Mutating a minibinder against an Acinetobacter nucleotidyltransferase family protein

The target is a nucleotidyltransferase family protein from an unclassified Acinetobacter.

Target sequence: MDLYEKLSHLIRSNVDIYELLQCLRQIDSAAYFSAGLIRNWIWSYLHNQNYSIFETEIDVIYFDPSEKMDERRNYLKGALQHRYPNIHWDITNQALVHHWYRTDEGAQIDPYTSVHHAMSFWPETATAIAIKLMENNHIEILAPLGLEDLFTLKLRWNDRLVSRGVFEHRLKSKCFLERWPKLSIVN

Starting binder sequence: RLRRLRELKEKIRRYMSEWNELERRPDATDEEIDAFLDEIDEDILDEFSEIDGDLDEDFEDDDGDDDDDPEARRRRRLRRLYRLQNYFYFP

All structures and changes in binding here are computational predictions, not measurements.

The first design mutates the binder's leucine 5 to arginine and arginine 6 to glutamine, both in helix 1. Predicted binding is stronger, and this becomes the best design so far. Arg6 only grazes the target's His88, whereas Gln6 rests against it and hydrogen bonds to the backbone of the target's Trp89. Arg5 replaces a leucine with no lasting contact and sits near the target's Lys174, another positive charge. Gln6 therefore seems the likelier source of the gain, though neither mutation is tested alone.

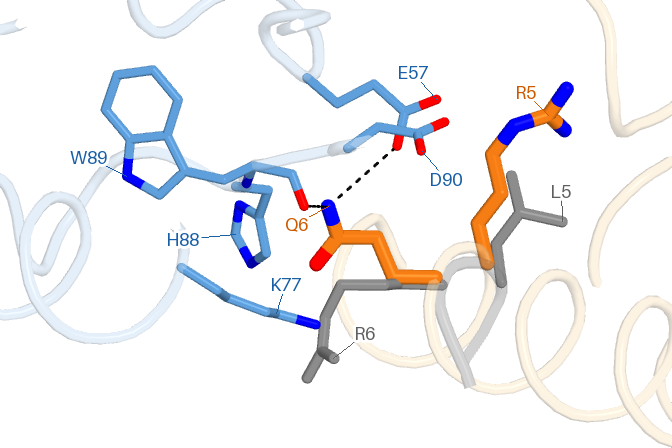
Arginine 6 to glutamine and leucine 5 to arginine near the target's His88, Trp89 and Asp90, with old side chains gray, new ones orange and target residues blue. The close-ups each come from a single predicted structure, whose polar contacts are dashed; the text follows the consensus of the predictions, so the two can differ.

With those two mutations kept, methionine 16 to aspartate and aspartate 52 to threonine are predicted to impair binding severely. Met16, in helix 1, lies against the target's Trp100 and Arg102, but the short, charged aspartate hardly reaches Trp100. In helix 2, Thr52 loses the hydrogen bond from Asp52 to the target's His169. Uncovering the tryptophan ring may account for much of the cost. The pair is dropped.

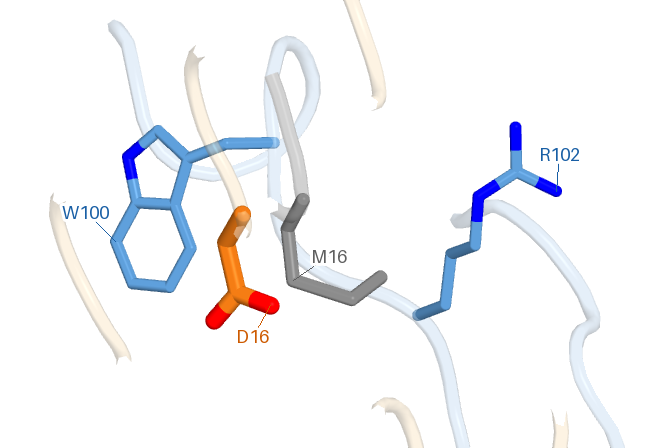
Methionine 16 to aspartate beside the target's Trp100 and Arg102.

Aspartate 56 to tyrosine with asparagine 86 to leucine gives much lower predicted affinity and is discarded. Loop position 56 stays clear of the target either way. Asn86, in helix 3, hydrogen bonds to the target's Tyr101 and the backbone of its Arg102. Leucine still touches the target's Tyr101, Asp104 and Val166, but its side chain cannot form hydrogen bonds, which probably explains the loss.

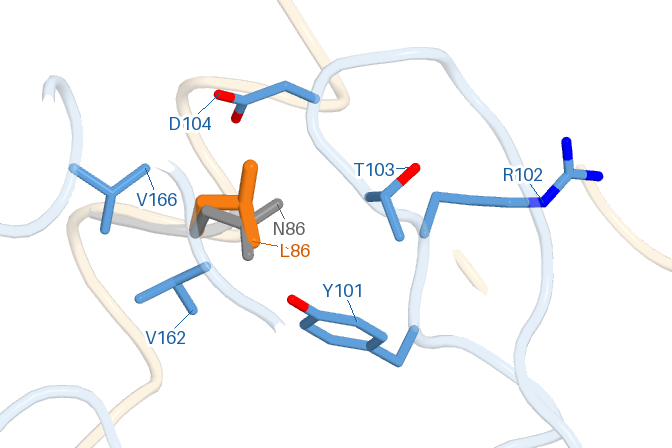
Asparagine 86 to leucine among the target's Tyr101, Arg102, Thr103, Asp104 and Val166.

Mutating lysine 9 to asparagine and glutamine 85 to tryptophan is predicted to diminish binding sharply, so neither is kept. Lys9, in helix 1, forms salt bridges with the target's Glu57 and Asp90, which the shorter, neutral asparagine cannot replace. In helix 3, Trp85 meets the target's Trp100 and Tyr101 as glutamine does, but lacks its hydrogen bond to the target's Arg102 backbone. The lost charge pairing, the added bulk or both could be responsible.

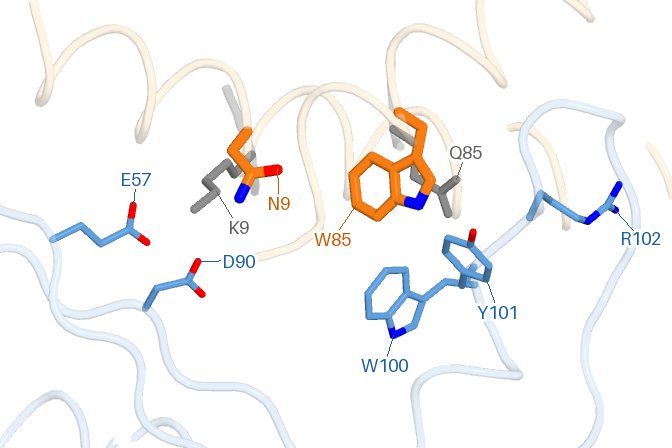
Glutamine 85 to tryptophan and lysine 9 to asparagine, with the target's Glu57, Asp90, Trp100, Tyr101 and Arg102.

The next design combines proline 26 to alanine, tyrosine 87 to glutamate and phenylalanine 90 to asparagine. Predicted binding is weaker, and it is set aside. Loop position 26 is away from the target. Glu87, in helix 3, gives up the target's Val166 but hydrogen bonds to its His169 and Ser173. In the binder's tail, Phe90 nestles among the target's Tyr101, Trp122, Pro123, Leu161 and Val162, with a backbone hydrogen bond to Arg170. Asn90 loses all of this, and vacating that hydrophobic pocket probably outweighs the new polar contacts.

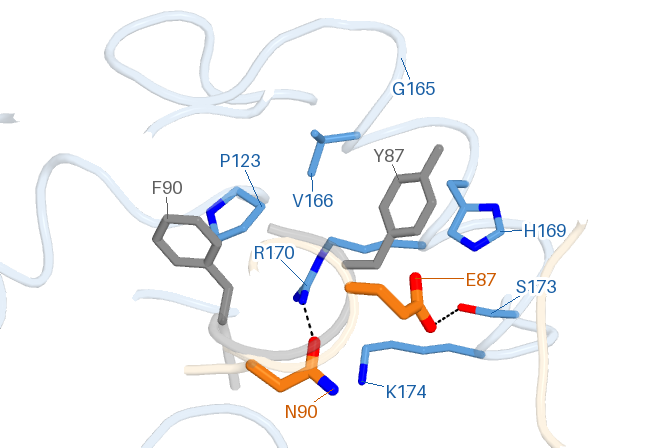
Phenylalanine 90 to asparagine and tyrosine 87 to glutamate near the target's Pro123, Val166, His169, Arg170 and Ser173.

Together, aspartate 52 to histidine, arginine 79 to tyrosine and tyrosine 87 to threonine are predicted to be damaging and are not retained. His52 trades the hydrogen bond with the target's His169 for contact with its Ser173, while position 79, in helix 3, remains peripheral. Thr87 gains a backbone hydrogen bond to the target's Arg170 but no longer covers its Val166 and His169. The binder's Asn86 also loses some contacts, suggesting that helix 3 sits less snugly.

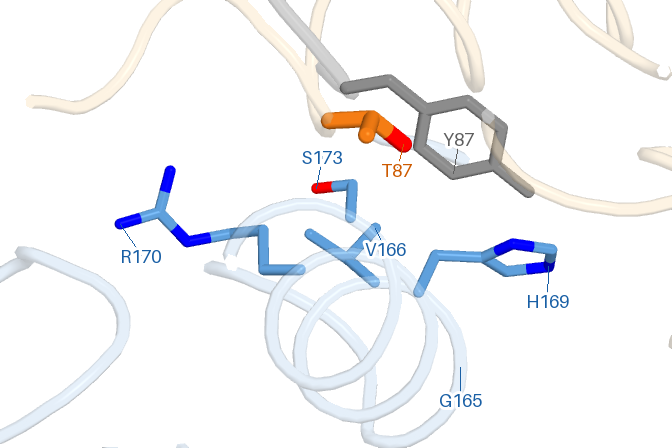
Tyrosine 87 to threonine beside the target's Val166, His169 and Arg170.

Leucine 55 to methionine with arginine 79 to lysine leaves predicted affinity about the same, so the best design so far stands. Loop residue Leu55 only brushes the target's Ser173, and methionine makes no lasting contact. Lys79 gains a salt bridge with the target's Glu105, but an exposed charge pair competes with water and may be worth little.

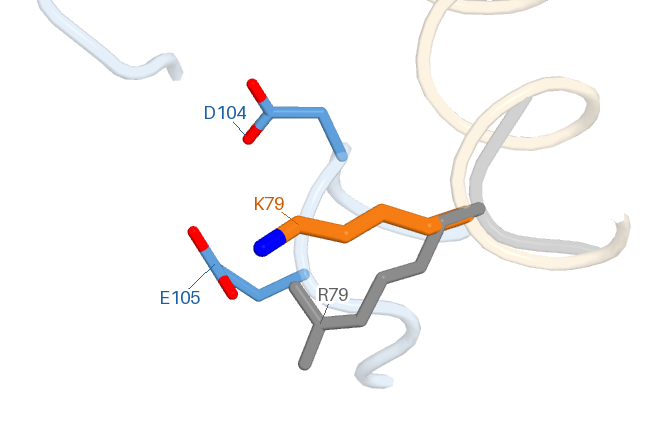
Arginine 79 to lysine near the target's Asp104 and Glu105.

Glutamate 23 to tyrosine, aspartate 56 to glutamate and arginine 83 to tyrosine are jointly predicted to impair binding and are dropped. Tyr23, in helix 1, forfeits a salt bridge with the target's Arg102, and position 56 still makes no contact. In helix 3, Tyr83 reaches further than arginine, touching the target's Asp104, Gly165 and Val166 and hydrogen bonding to the Gly165 backbone. However, the binder's Tyr87 leaves the target's Val166. That shift or the missing salt bridge may outweigh the added contact.

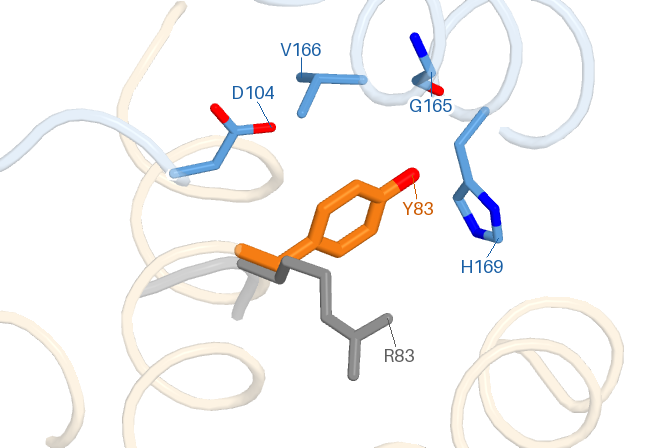
Arginine 83 to tyrosine beside the target's Asp104, Gly165 and Val166.

With asparagine 86 to lysine and phenylalanine 90 to glutamate, predicted binding is far weaker, and the design is rejected. Lys86 touches the target's Val166 and His169 but abandons the hydrogen bonds to its Tyr101 and Arg102. Glu90 exchanges the hydrophobic pocket for salt bridges with the target's Arg170 and Lys174, and comes near its negatively charged Glu57. The new charge pairs appear to be a poor substitute for the two original anchors.

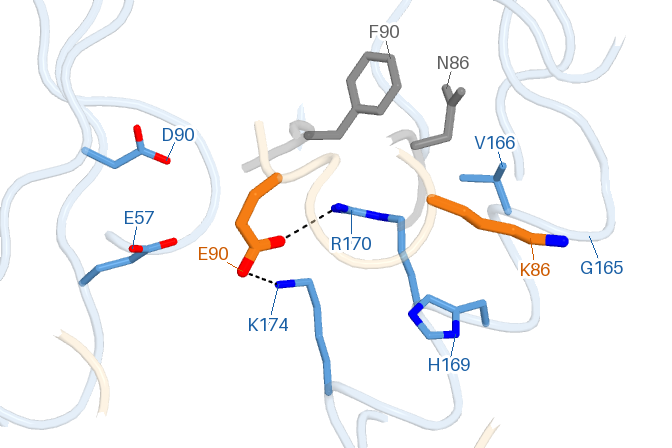
Phenylalanine 90 to glutamate and asparagine 86 to lysine, with the target's Glu57, Val166, His169, Arg170 and Lys174.

Another design mutates phenylalanine 48 to methionine, tyrosine 87 to leucine and phenylalanine 90 to glutamate. Its predicted affinity is lower, and it is not kept. Position 48, in helix 2, is off the interface, and Leu87 keeps the target's His169 but loses its Val166. Glu90 forms the same salt bridges as before, near the target's acidic Glu57 and Asp59, while the binder's Tyr89 and Pro91 lose hydrogen bonds. The milder decline with Asn86 intact hints that Lys86 adds to the previous design's cost, although the other mutations differ too.

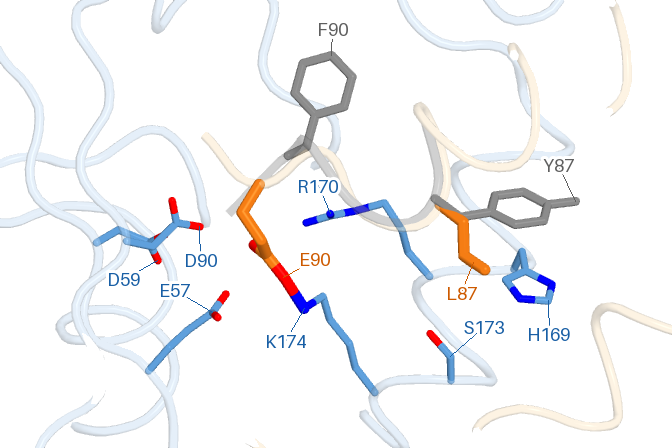
Phenylalanine 90 to glutamate and tyrosine 87 to leucine, with the target's Glu57, Asp59, His169, Arg170 and Lys174.

Arginine 3 to glycine and arginine 13 to leucine, both in helix 1, are predicted to be tolerated, without a gain to carry forward. Position 3 skims the target's His88 either way. Leu13 keeps contact with the target's Trp100 while shedding both a salt bridge to its Asp70 and a repulsive approach to its Arg73, effects that may cancel.

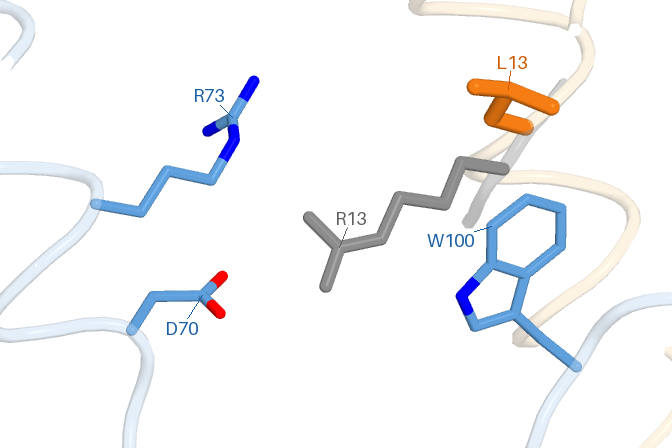
Arginine 13 to leucine near the target's Asp70, Arg73 and Trp100.

Predicted binding hardly changes with aspartate 56 to asparagine and tyrosine 89 to tryptophan, and neither is adopted. Position 56 again stays off the target. Trp89, in helix 3, preserves the tyrosine's contacts with the target's Val97, Trp100 and Tyr101, and swaps a hydrogen bond to Gln94 for contact with Thr92. This nonpolar patch seems to accept either aromatic ring.

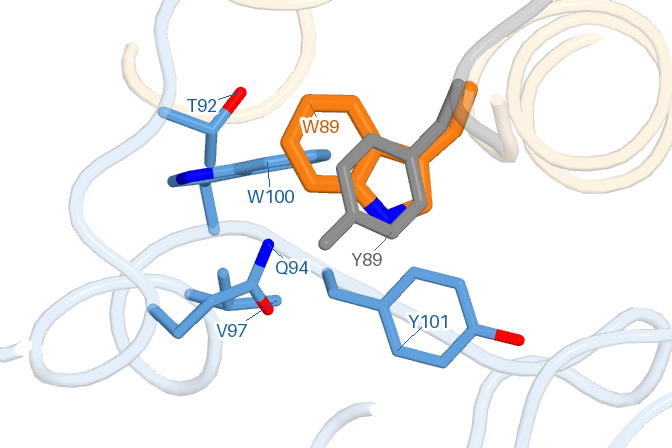
Tyrosine 89 to tryptophan among the target's Thr92, Gln94, Val97, Trp100 and Tyr101.

Leucine 55 to tryptophan, tyrosine 82 to glutamate and arginine 83 to tyrosine are predicted to diminish binding and are discarded. Trp55 finds no lasting partner. Tyr82, in helix 3, spans the target's Arg102, Asp104, Glu105 and Gly106, whereas glutamate touches only Arg102 and brings negative charge toward an acidic loop, a plausible cost. Tyr83 now hydrogen bonds to the target's His169, and the binder's Tyr87 again slips off the target's Val166.

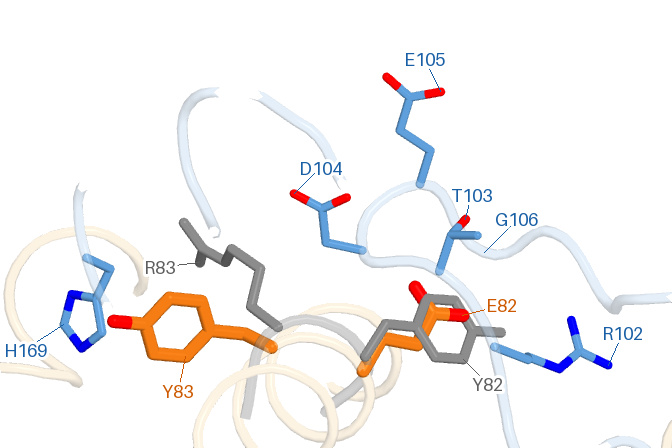
Tyrosine 82 to glutamate and arginine 83 to tyrosine along the target's Arg102, Asp104, Glu105, Gly106 and His169.

Leucine 2 to valine with aspartate 56 to glutamate is predicted to be neutral, leaving the best design so far in place. At the start of helix 1, Val2 keeps contact with the target's His88 and touches its Glu57 instead of Thr56, apparently an even exchange. Glu56 makes no contact.

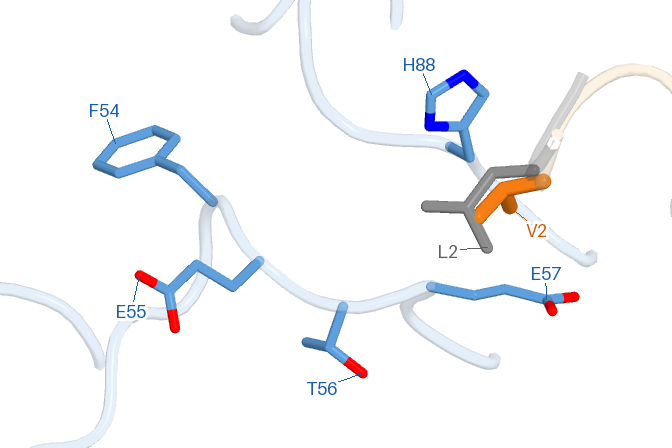
Leucine 2 to valine near the target's Thr56, Glu57 and His88.

Serine 17 to leucine, glutamate 23 to aspartate and glutamine 85 to valine are predicted to boost binding, and all three enter the best design so far. In helix 1, Ser17 scarcely reaches the target's Trp100, while leucine lies against both that ring and the target's His99. Asp23 preserves the salt bridge with the target's Arg102. Val85 keeps only the target's Tyr101, so glutamine's backbone hydrogen bond appears dispensable. The binder's Asp58 also gains a hydrogen bond to the target's His169 and a salt bridge with its Lys172. Added hydrophobic cover from Leu17 is a plausible cause, but no design isolates it.

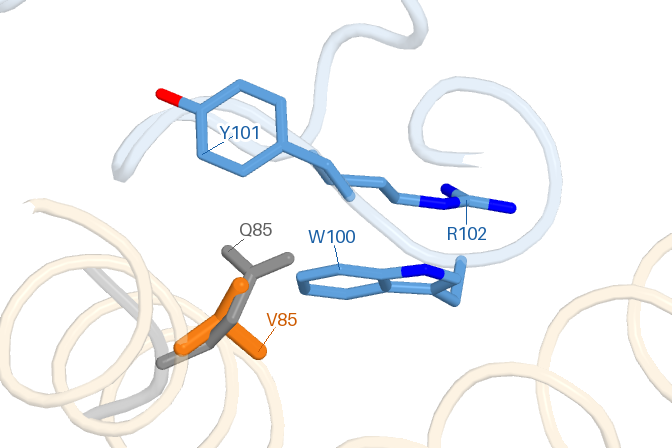
Glutamine 85 to valine beside the target's Trp100, Tyr101 and Arg102.

On this new background, arginine 3 to proline and arginine 13 to lysine leave predicted affinity essentially unchanged and are not adopted. Pro3 sits closer against the target's His88. Lys13 stays on the target's Trp100 and near its Arg73 but loses the salt bridge to Asp70, again suggesting that this bridge matters little.

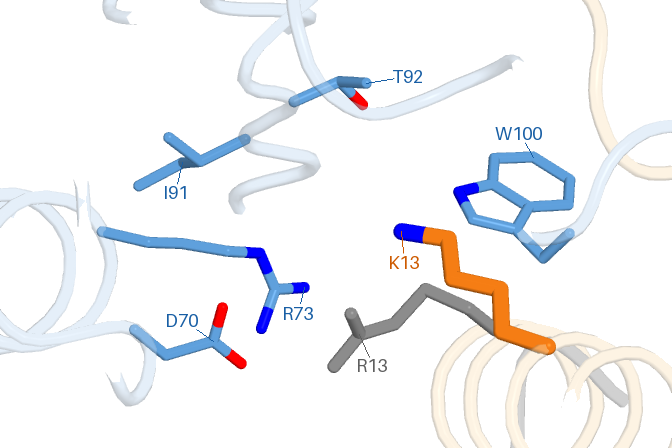
Arginine 13 to lysine near the target's Asp70, Arg73 and Trp100.

Leucine 2 to isoleucine and aspartate 54 to glutamate are predicted to be tolerated, with no advantage that would keep them. Ile2 adds the target's Thr56 to the existing His88 contact. In the loop, Glu54 just reaches the target's Lys172, which aspartate does not. The binder's Asp58 loses its bonds to the target's His169 and Lys172, so these may contribute little.

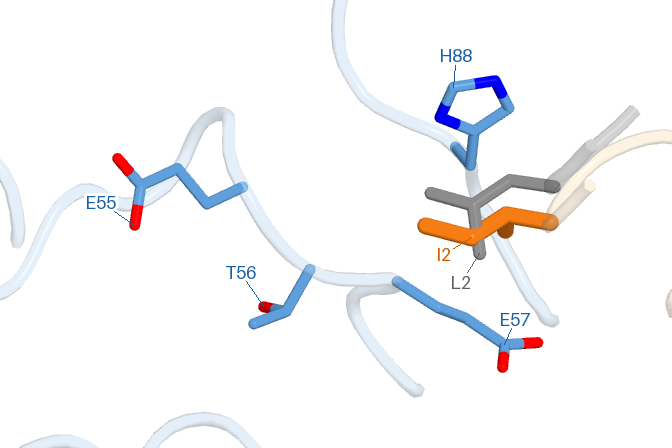
Leucine 2 to isoleucine beside the target's Thr56 and His88.

Pairing leucine 2 to isoleucine with arginine 13 to lysine gives about the same predicted binding, and the best design so far is unchanged. Ile2 again touches the target's Thr56 and His88, and Lys13 keeps the target's Trp100 while losing its Asp70. Both conservative swaps seem to preserve the contacts that matter.

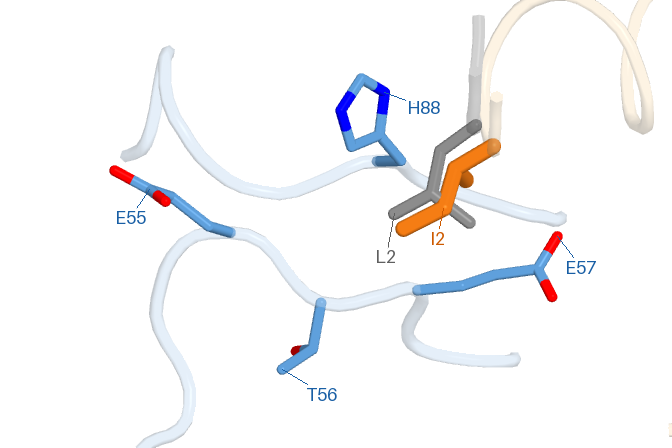
Leucine 2 to isoleucine with the target's Glu55, Thr56, Glu57 and His88.

The overall best design carries leucine 5 to arginine, arginine 6 to glutamine, serine 17 to leucine, glutamate 23 to aspartate and glutamine 85 to valine. Its predicted binding is stronger than the starting binder's, and its interface is modelled with confidence.

Final binder sequence: RLRRRQELKEKIRRYMLEWNELDRRPDATDEEIDAFLDEIDEDILDEFSEIDGDLDEDFEDDDGDDDDDPEARRRRRLRRLYRLVNYFYFP

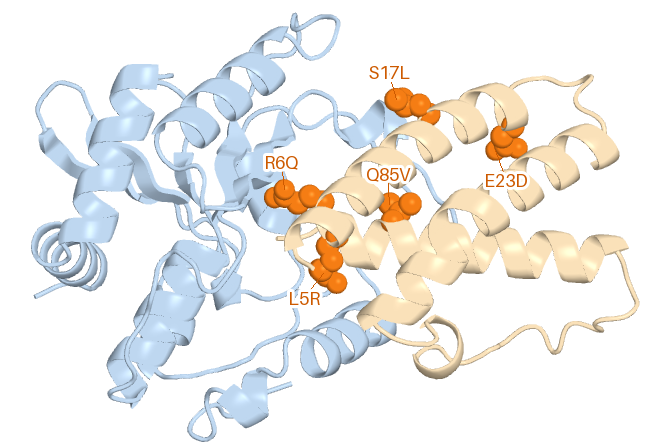
The whole final complex, with the target pale blue, the binder pale orange and side chains that differ from the start as orange spheres.

The predictions favor a binder that surrounds the target's Trp100 and Tyr101 with nonpolar and aromatic side chains: Met16 and Leu17 from helix 1, and Val85 and a tyrosine or tryptophan at 89 from helix 3. They favor Phe90 in the pocket by the target's Trp122 and Pro123, Tyr82 along its Arg102 to Gly106 loop, and Tyr87 against its His169. The preferred polar residues are Asn86 for hydrogen bonds to the target's Tyr101 and Arg102, Lys9 opposite its Asp90, Gln6 at its Trp89 backbone, and an acidic residue at 23 facing its Arg102.

Because the mutations come in groups, these individual roles remain inferences. Binder positions 2, 3 and 13 accept the substitutions tried, and extra peripheral salt bridges bring no clear predicted benefit. The predictions argue against acidic residues at binder positions 16 and 82, a polar or charged replacement for Phe90, and giving up the charge of Lys9 or the hydrogen bonds of Asn86.